Minibinder substitutions against bacterial ribosomal protein uS5

Target, small ribosomal subunit protein uS5: MAEQQGGPGRGGQQQRGRGGGRGRGPRRDRDQQKSDLLEQVVHINRSSKVVKGGRRFSFSAIMAVGDGKGKVGVGLGKANEIADAIRKAGEVAKKNMITIPMVGGTIPHEVIGRFGAGRVLLKPAAPGTGVIAAGGVRAILTVAGVHDILTKQLGSNNPHNVVKAAMVGIKSLRTVEQVAARRGLKVREVYGLRGQAKE

Starting binder, 86 residues: MPYDRVLEVDDESMSADEIVERVKRELSRAKPGETVTLLVPVRFSKLFIELLTKFDKEAQRYVESVETVSVDGVPEQRVVFRKVAQ

Backbone model:
Amino acid sequence: MAEQQGGPGRGGQQQRGRGGGRGRGPRRDRDQQKSDLLEQVVHINRSSKVVKGGRRFSFSAIMAVGDGKGKVGVGLGKANEIADAIRKAGEVAKKNMITIPMVGGTIPHEVIGRFGAGRVLLKPAAPGTGVIAAGGVRAILTVAGVHDILTKQLGSNNPHNVVKAAMVGIKSLRTVEQVAARRGLKVREVYGLRGQAKE
Amino acid sequence: MPYDRVLEVDDESMSADEIVERVKRELSRAKPGETVTLLVPVRFSKLFIELLTKFDKEAQRYVESVETVSVDGVPEQRVVFRKVAQ
Repeated sequence: MAEQQGGPGRGGQQQRGRGGGRGRGPRRDRDQQKSDLLEQVVHINRSSKVVKGGRRFSFSAIMAVGDGKGKVGVGLGKANEIADAIRKAGEVAKKNMITIPMVGGTIPHEVIGRFGAGRVLLKPAAPGTGVIAAGGVRAILTVAGVHDILTKQLGSNNPHNVVKAAMVGIKSLRTVEQVAARRGLKVREVYGLRGQAKE
Repeated sequence: MPYDRVLEVDDESMSADEIVERVKRELSRAKPGETVTLLVPVRFSKLFIELLTKFDKEAQRYVESVETVSVDGVPEQRVVFRKVAQ
């Protein structure tokens, strides 16, 4: 088998794809193939310390990963090289993935996430609205597969606080059933029908 | 953008190695204190991650920031390099 694929003709060829080697990134060279995850770099910051003998540099990376189907995670990684910071941040993000309780292409209800000085408002939106978000919040929602949502940064614009605040808000989202139970309403009345009936 | 040298990636088929080499070339031409700015559309996220992992240590010393910005309504990933004295 291997011998026959290496040849331009047929089975006499002992040459396998190795000889024709193109950086065909076998599976291990490409983490991507195992997870099929969407990834975005949210932010990279270089920091330095004044030490005896000069300055030392390090990089802090924030990564968002998601499956485009409601799962999303963010992670922070720090290293002396960008590649390592990205890798570490991605590993943390993959381990911290959560599922967004979605209604169609949007979220079930409005929420404000808070982390440190960061405050992020997330609001449901009608189909066709698109993702109205800045920077890191947009990255989170995009890799998560949210299609229609309104957001606003209400507090600090610090990238780390902002993405953490967004994730806190997402974690606090309840399913339509959970919202109805807390209000003493039937699920159907909460989902879509209440706004039309008006009191 | 108020930056000295701006490189825009507008073709997803450009190789990461090619982009990295162009950035390094512009950094070699830059004077201390000048910047080289790389803009990559957010939709080219895989290419952007790849190119970021390929910069050598010298180029990484020049990185000031990586941020997502909006340029004429298009979400872009922006890397700012500032040339430092050798």

The site covers a target strand from E39 to R46, nearby F59 and M63, the stretch from E81 to I86 leading into a helix, and a second helical patch from G135 to T142. The starting binder meets it with helices 2 and 3 and the edge of strand 3. All structures and binding changes here are computed, and none is measured at the bench.

Each variant is built on and compared with the reference, the best design up to that point. Residues belong to the binder unless labelled as the target's.

1. I49Y+K57Y. In helix 2, I49 rests against target E39 and V41; in helix 3, K57 forms a salt bridge with target E81. The variant is predicted to bind much worse. Y49 reaches target M63 and I86 instead, Y57 has no lasting partner, and S45 loses its hydrogen bond to the target E39 backbone. The missing charge pair and the bulkier ring at 49 may both contribute.

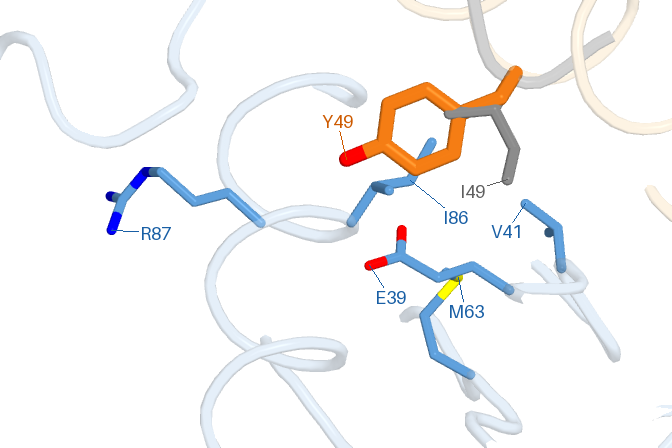
I49Y near target E39, V41, M63 and I86, with the old side chain gray, the new one orange and target residues blue. Each close-up shows one of several predicted models, with close polar atoms joined by dashes; the text follows the consensus of the predictions, so the two can differ.

2. F48Y+K57I+E67R. F48 in helix 2 contacts target V41, K57 pairs with target E81, and E67 in strand 3 lies against target H43. Together these substitutions are predicted to impair binding severely. The binder cannot be placed reliably, so new contacts are unknown. Isoleucine cannot form a salt bridge, but that is only one possible cause.

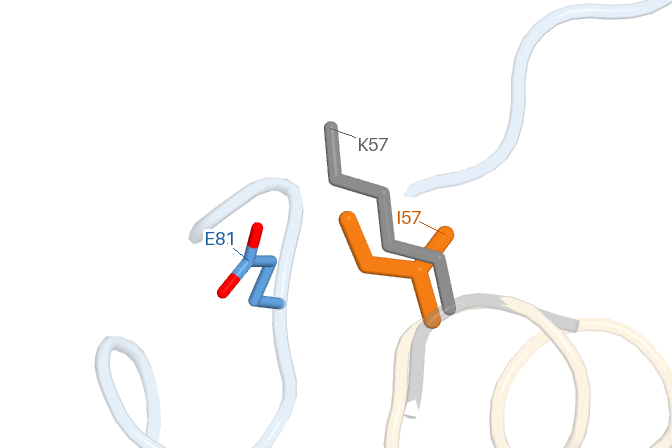
K57I beside target E81, with the variant superposed on the reference.

3. V42L+S45D+V66T. Loop residue V42 grazes target Q40, S45 in helix 2 hydrogen-bonds to the target E39 backbone, and V66 in strand 3 makes backbone bonds to target H43 and I44. Predicted binding is worse. L42 gains contact with target Q40 and R138, and T66 adds a bond to the target I44 backbone, but E67 leaves target H43. D45 loses serine's bond and puts a negative charge near target E39, a plausible liability.

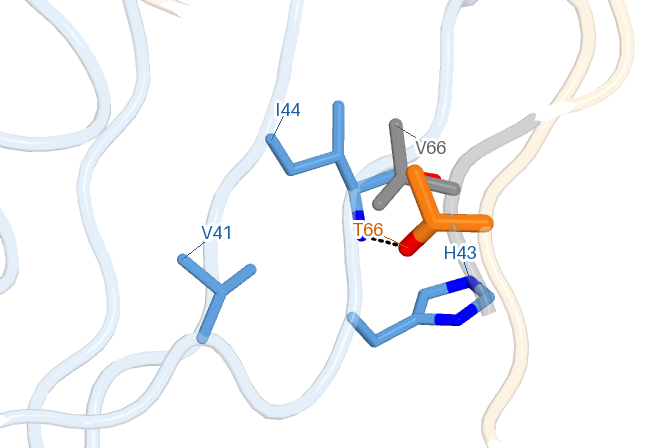
V66T beside target V41, H43 and I44.

4. T53W+Q60L+V66Y. T53 in helix 2 touches target A83, and V66 sits against target I44. Q60 in helix 3 contacts target F59, E81 and I82, hydrogen-bonding to the backbone of the last. The set is predicted to impair binding greatly, and no dependable complex emerges. Large aromatics replacing small side chains may crowd the interface, while leucine cannot make glutamine's bond.

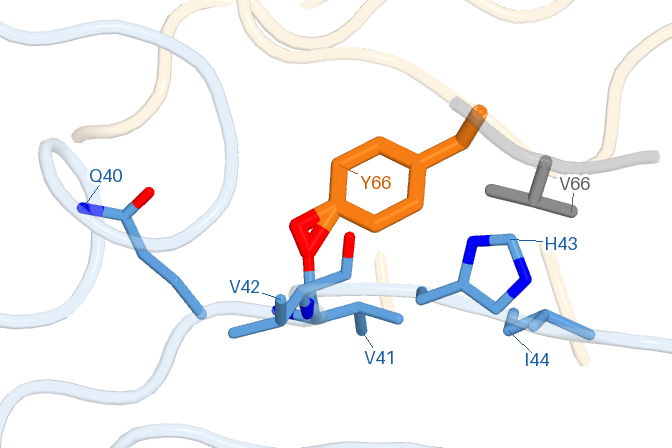
V66Y along the target strand from Q40 to I44.

5. F48Q+Q60R+R61P. F48 covers target V41, Q60 bonds to target I82, and the backbone of R61 in helix 3 bonds to target R46. This variant is predicted to bind far worse. The binder moves, and Q48 makes no persistent contact. P61 keeps the backbone bond. R60 leaves target I82 and pairs with target E81, which loses K57 and gains the like-charged D56 as a neighbour. The new salt bridge apparently cannot offset the lost nonpolar contacts.

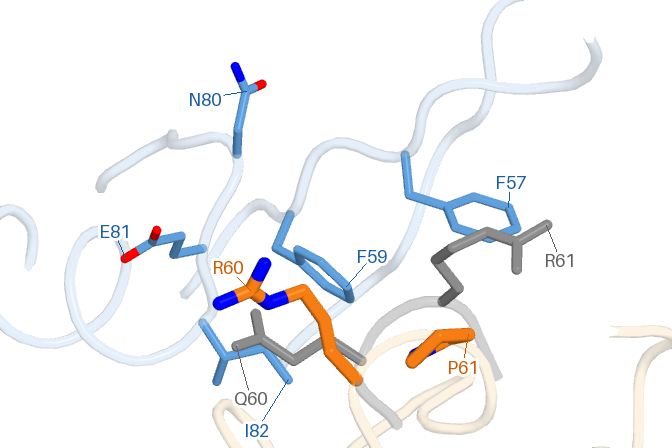
Q60R and R61P near target F57, F59, E81 and I82.

6. S45T+T53L+E67Y. S45 bonds to the target E39 backbone, T53 touches target A83, and E67 contacts target H43. A large loss of binding is predicted. In a shifted arrangement, T45 leans on target Q40 without serine's bond, L53 still meets target A83, and Y67 only skims the target strand. All three side chains grow, which may disturb a close fit.

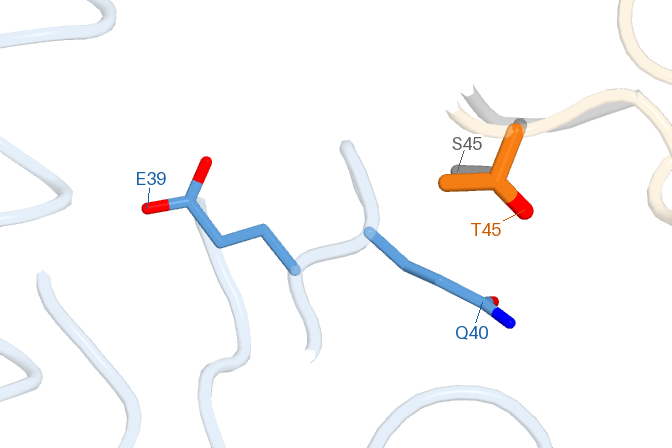
S45T near target E39 and Q40, with the reference superposed on the variant.

7. I49Q+L52S+V66A. I49 lies against target E39 and V41, L52 in helix 2 against target I86, and V66 against target I44. The substitutions are predicted to impair binding sharply. Q49 and S52 make little contact, though A66 stays paired with target I44. The binder repositions, losing the S45, T53 and K57 interactions and bringing D56 near target E81. Stripping nonpolar bulk from a hydrophobic interface is the likely cause.

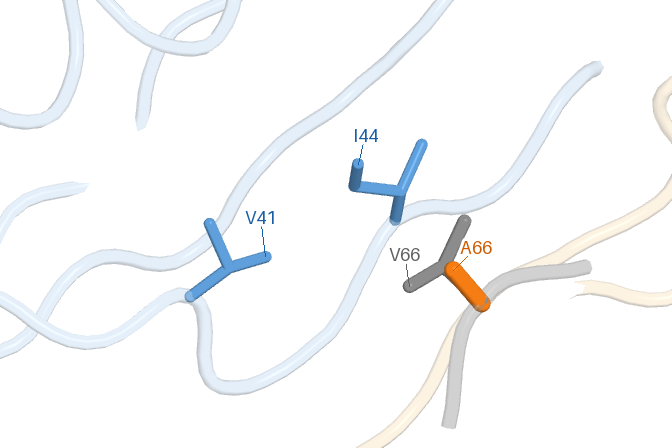
V66A beside target V41 and I44.

8. S45P+Q60P. The old residues hydrogen-bond to the target backbone at E39 and I82, respectively. The pair is predicted to bind much worse, with no trustworthy placement on the target. Proline lacks their polar side chains and can distort a helix, and either effect could matter.

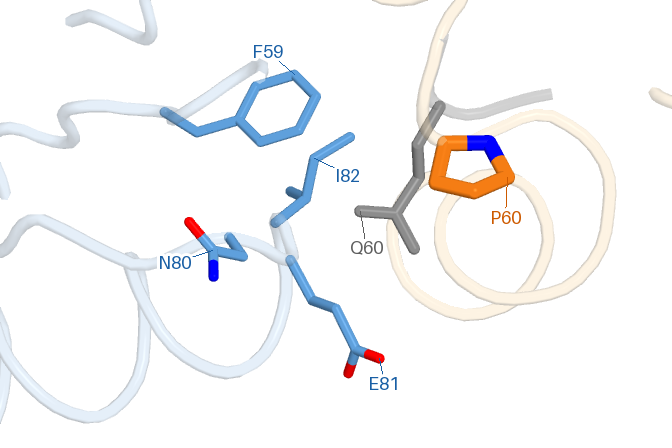
Q60P near target F59, E81 and I82.

9. R61Q+V66T+T68I. R61 bonds through its backbone to target R46, V66 pairs with target H43 and I44, and T68 in strand 3 touches target G135. This combination is predicted to improve binding and becomes the reference. Q61 keeps the backbone bond and contacts target F57, T66 adds a bond to the target I44 backbone, and I68 stays over target G135. Q77 gains a bond to the target V41 backbone, while E67 leaves target H43. Threonine and isoleucine both suit strands and may reinforce the pairing, but V66T also appears in variant 3, so it does not guarantee a gain.

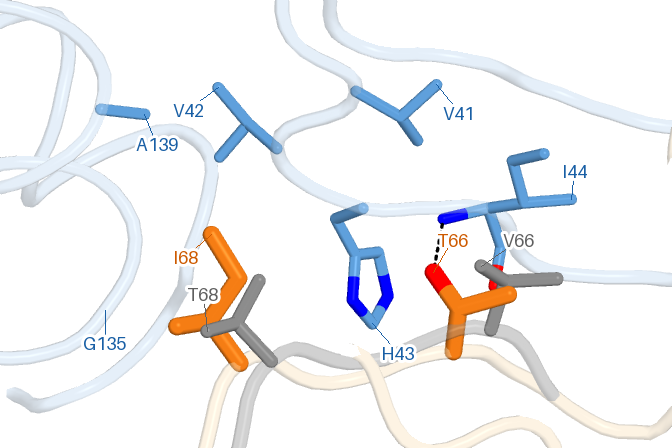
V66T and T68I near target V41 to I44, G135 and A139.

10. L7V+L52M. L7 in strand 1 has no regular target partner, and L52 is the helix 2 residue that starts out against target I86. The variant is predicted to bind better, and both substitutions are kept. V7 remains outside the interface, while M52 contacts target I44 and I82. Flexible, nonpolar methionine probably fits well between these isoleucines, although an indirect effect of L7V cannot be excluded.

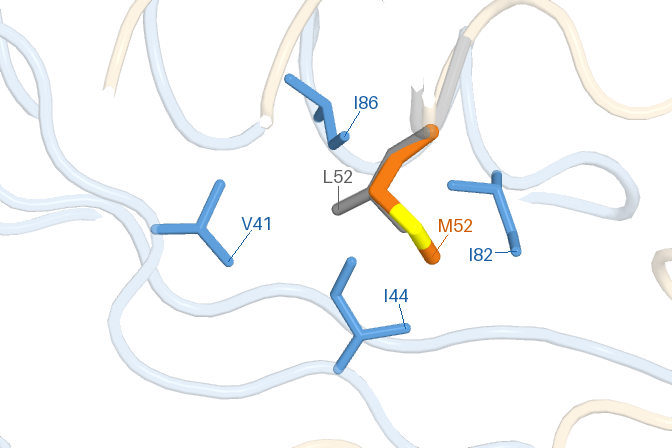
L52M among target V41, I44, I82 and I86.

11. V42Q+I49N+Q61Y. V42 brushes target Q40, I49 contacts target E39, and Q61 meets target R46 and F57. Binding is predicted to be far worse. Q42 hydrogen-bonds to target Q40 and N49 to the target E39 backbone, but Y61 is disengaged and the binder moves. S45 and Q60 lose their bonds, and D56 approaches target E81. The new polar contacts seem a poor exchange for the established ones.

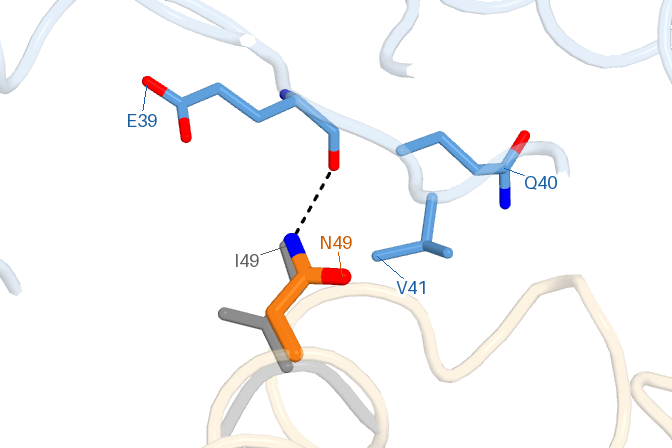
I49N near target E39, Q40 and V41, with the reference superposed on the variant.

12. F48L+E64Q+I68T. F48 contacts target V41, E64 in strand 3 pairs backbone to backbone with target R46, and I68 covers target G135. These substitutions are predicted to impair binding. Each new residue keeps the same partner, and S45 and I49 even gain contacts, so the contacts do not explain the loss. Reduced nonpolar surface at 48 and 68 is one possibility.

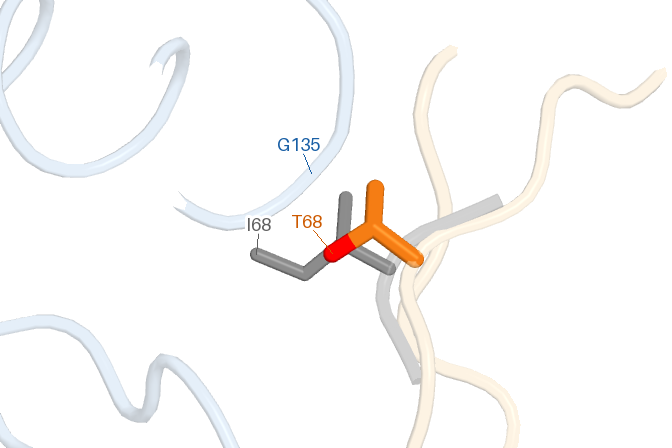
I68T beside target G135, with the reference superposed on the variant.

13. R29K+Q60P. R29 in helix 1 has no stable target contact; Q60 touches target F59 and I82 and bonds to the latter's backbone. The prediction is for much worse binding. K29 stays out of the interface, and P60 only grazes target R46 and F59. As the binder shifts, T53 leaves target A83 and D56 moves against target E81. Proline in helix 3 is a likelier cause than the conservative change at 29.

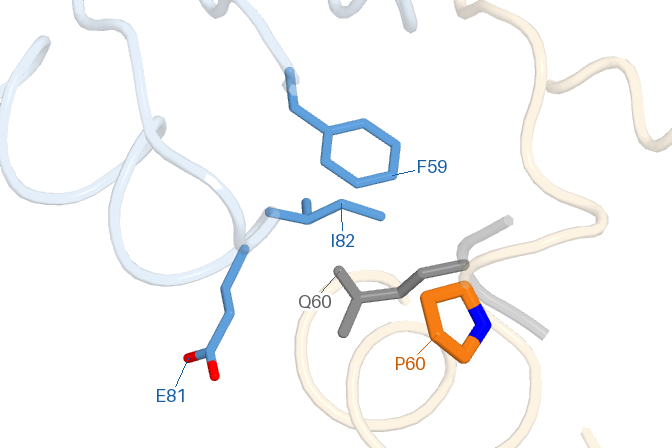
Q60P beside target F59, E81 and I82.

14. I49R+Q60I+I68Y. I49 lies against target E39, Q60 against target F59 and I82, and I68 against target G135. The trio is predicted to impair binding heavily, leaving no credible bound arrangement to inspect. A charge at 49 or a large ring at 68 may fit poorly, but neither can be separated from the change at 60.

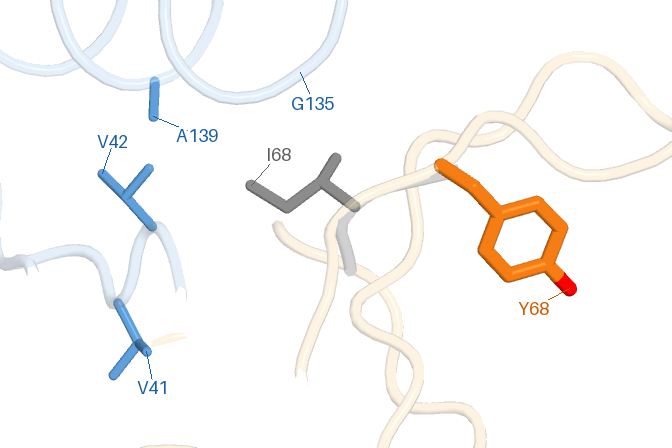
I68Y near target V41, V42, G135 and A139, with the variant superposed on the reference.

15. V42F+S65H. V42 makes slight contact with target Q40, as S65 in strand 3 does with target H43 to N45. The pair is predicted to improve binding and is carried forward. F42 lies against target Q40, R138, A139 and T142 and bonds to target Q40 through its backbone, while H65 contacts target N45. The binder resettles, bringing I49 against target M63, K57 against target E81 and I68 against target V42. Both rings probably fill space the smaller residues leave open.

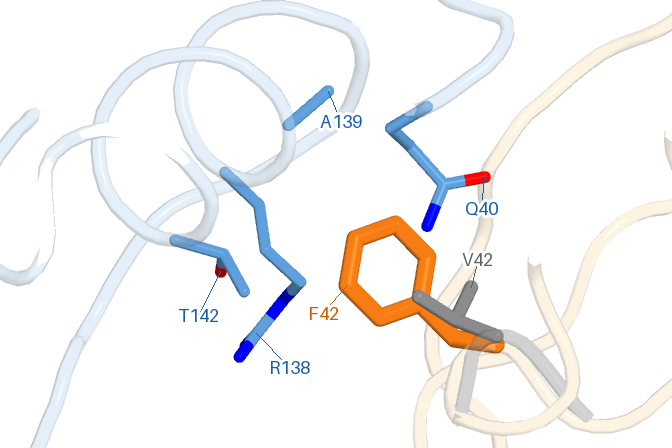
V42F among target Q40, R138, A139 and T142, with the previous reference superposed on the variant.

16. F42Y+H65T. F42 spans target Q40 and the helix around target A139, and H65 rests on target N45. This variant is predicted to bind worse. Y42 keeps those partners and adds a hydrogen bond to target T142, but T65 hardly reaches the strand. The binder shifts, separating I49 from target M63 and I68 from target V42. Either the added hydroxyl or the missing histidine could be responsible.

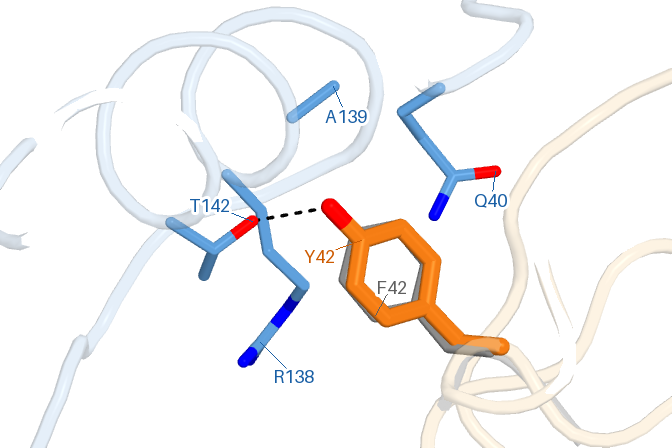
F42Y among target Q40, R138, A139 and T142.

17. F42M+Y62F. F42 contacts target Q40, R138, A139 and T142, while Y62 in helix 3 just brushes target R46. Predicted binding is essentially unchanged, and the reference stands. M42 retains all of these partners but target A139, and F62 remains peripheral. K57 and I68 lose some contact. A long nonpolar side chain appears able to stand in for the ring at 42.

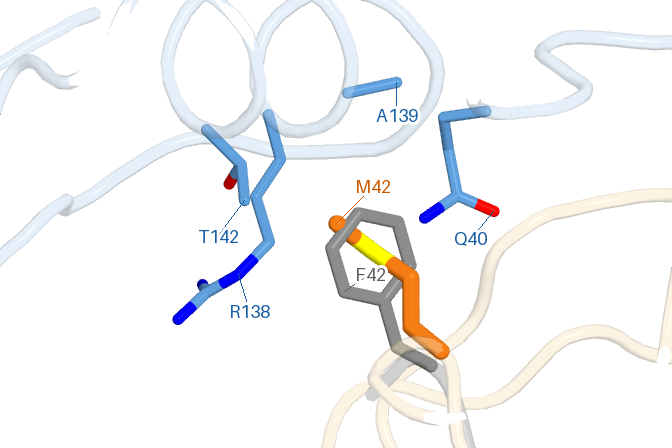
F42M among target Q40, R138, A139 and T142.

18. E50D+Q60T. E50 in helix 2 has no consistent target partner; Q60 contacts target F59 and I82 and bonds to the I82 backbone. The variant is predicted to bind about as well as the reference and is not adopted. D50 stays uninvolved, and T60 keeps only the nonpolar contact with target I82. The binder shifts, losing the K57 salt bridge while V63 gains a backbone bond to target R46. That gain may compensate, and neither lost interaction seems indispensable.

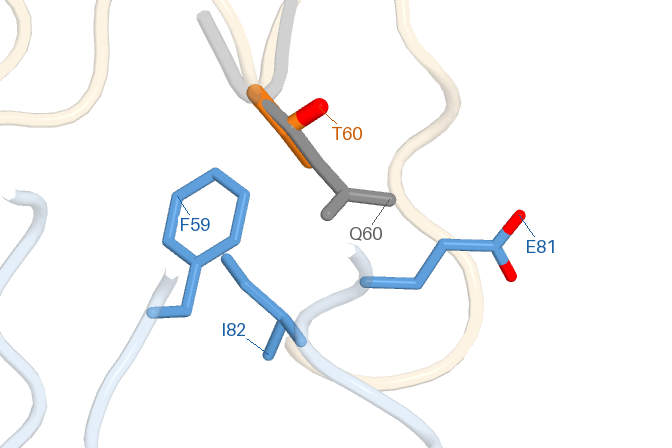
Q60T beside target F59, E81 and I82.

The best design is variant 15, which carries L7V+V42F+L52M+R61Q+S65H+V66T+T68I. It is predicted to bind much better than the starting binder, with a confidently modelled interface.

Final binder: MPYDRVVEVDDESMSADEIVERVKRELSRAKPGETVTLLVPFRFSKLFIELMTKFDKEAQQYVEHTEIVSVDGVPEQRVVFRKVAQ

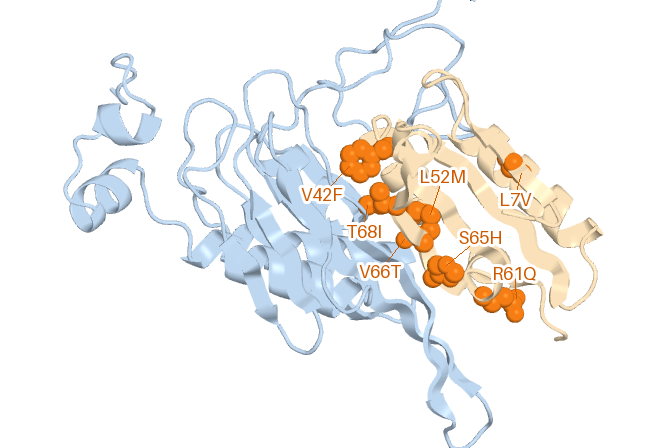
The final complex, with the target pale blue, the binder pale orange and side chains that differ from the start as orange spheres.

Against this target, the predictions favor a binder strand paired with target H43 to R46 through the backbones of E64 and T66, with H65 against target N45 and nonpolar I68 over target V42 and G135. Beside it they favor a hydrophobic helix face: F48 on target V41, I49 on target E39 and M63, and M52 between target I44 and I82. Position 42 does best with a large nonpolar side chain, phenylalanine or methionine, reaching target Q40, R138 and T142. Around the rim, the favored design keeps S45 at the target E39 backbone, T53 at target A83, K57 near target E81 and Q60 at target I82, where threonine is also tolerated.

The predictions disfavor polar replacements at 49 and 52, proline at 60, larger residues at 53, tyrosine at 66 or 68, and arrangements that push D56 toward target E81. An added hydrogen bond or salt bridge does not by itself mark an improvement. Every variant combines substitutions, so these preferences for single positions remain inferences.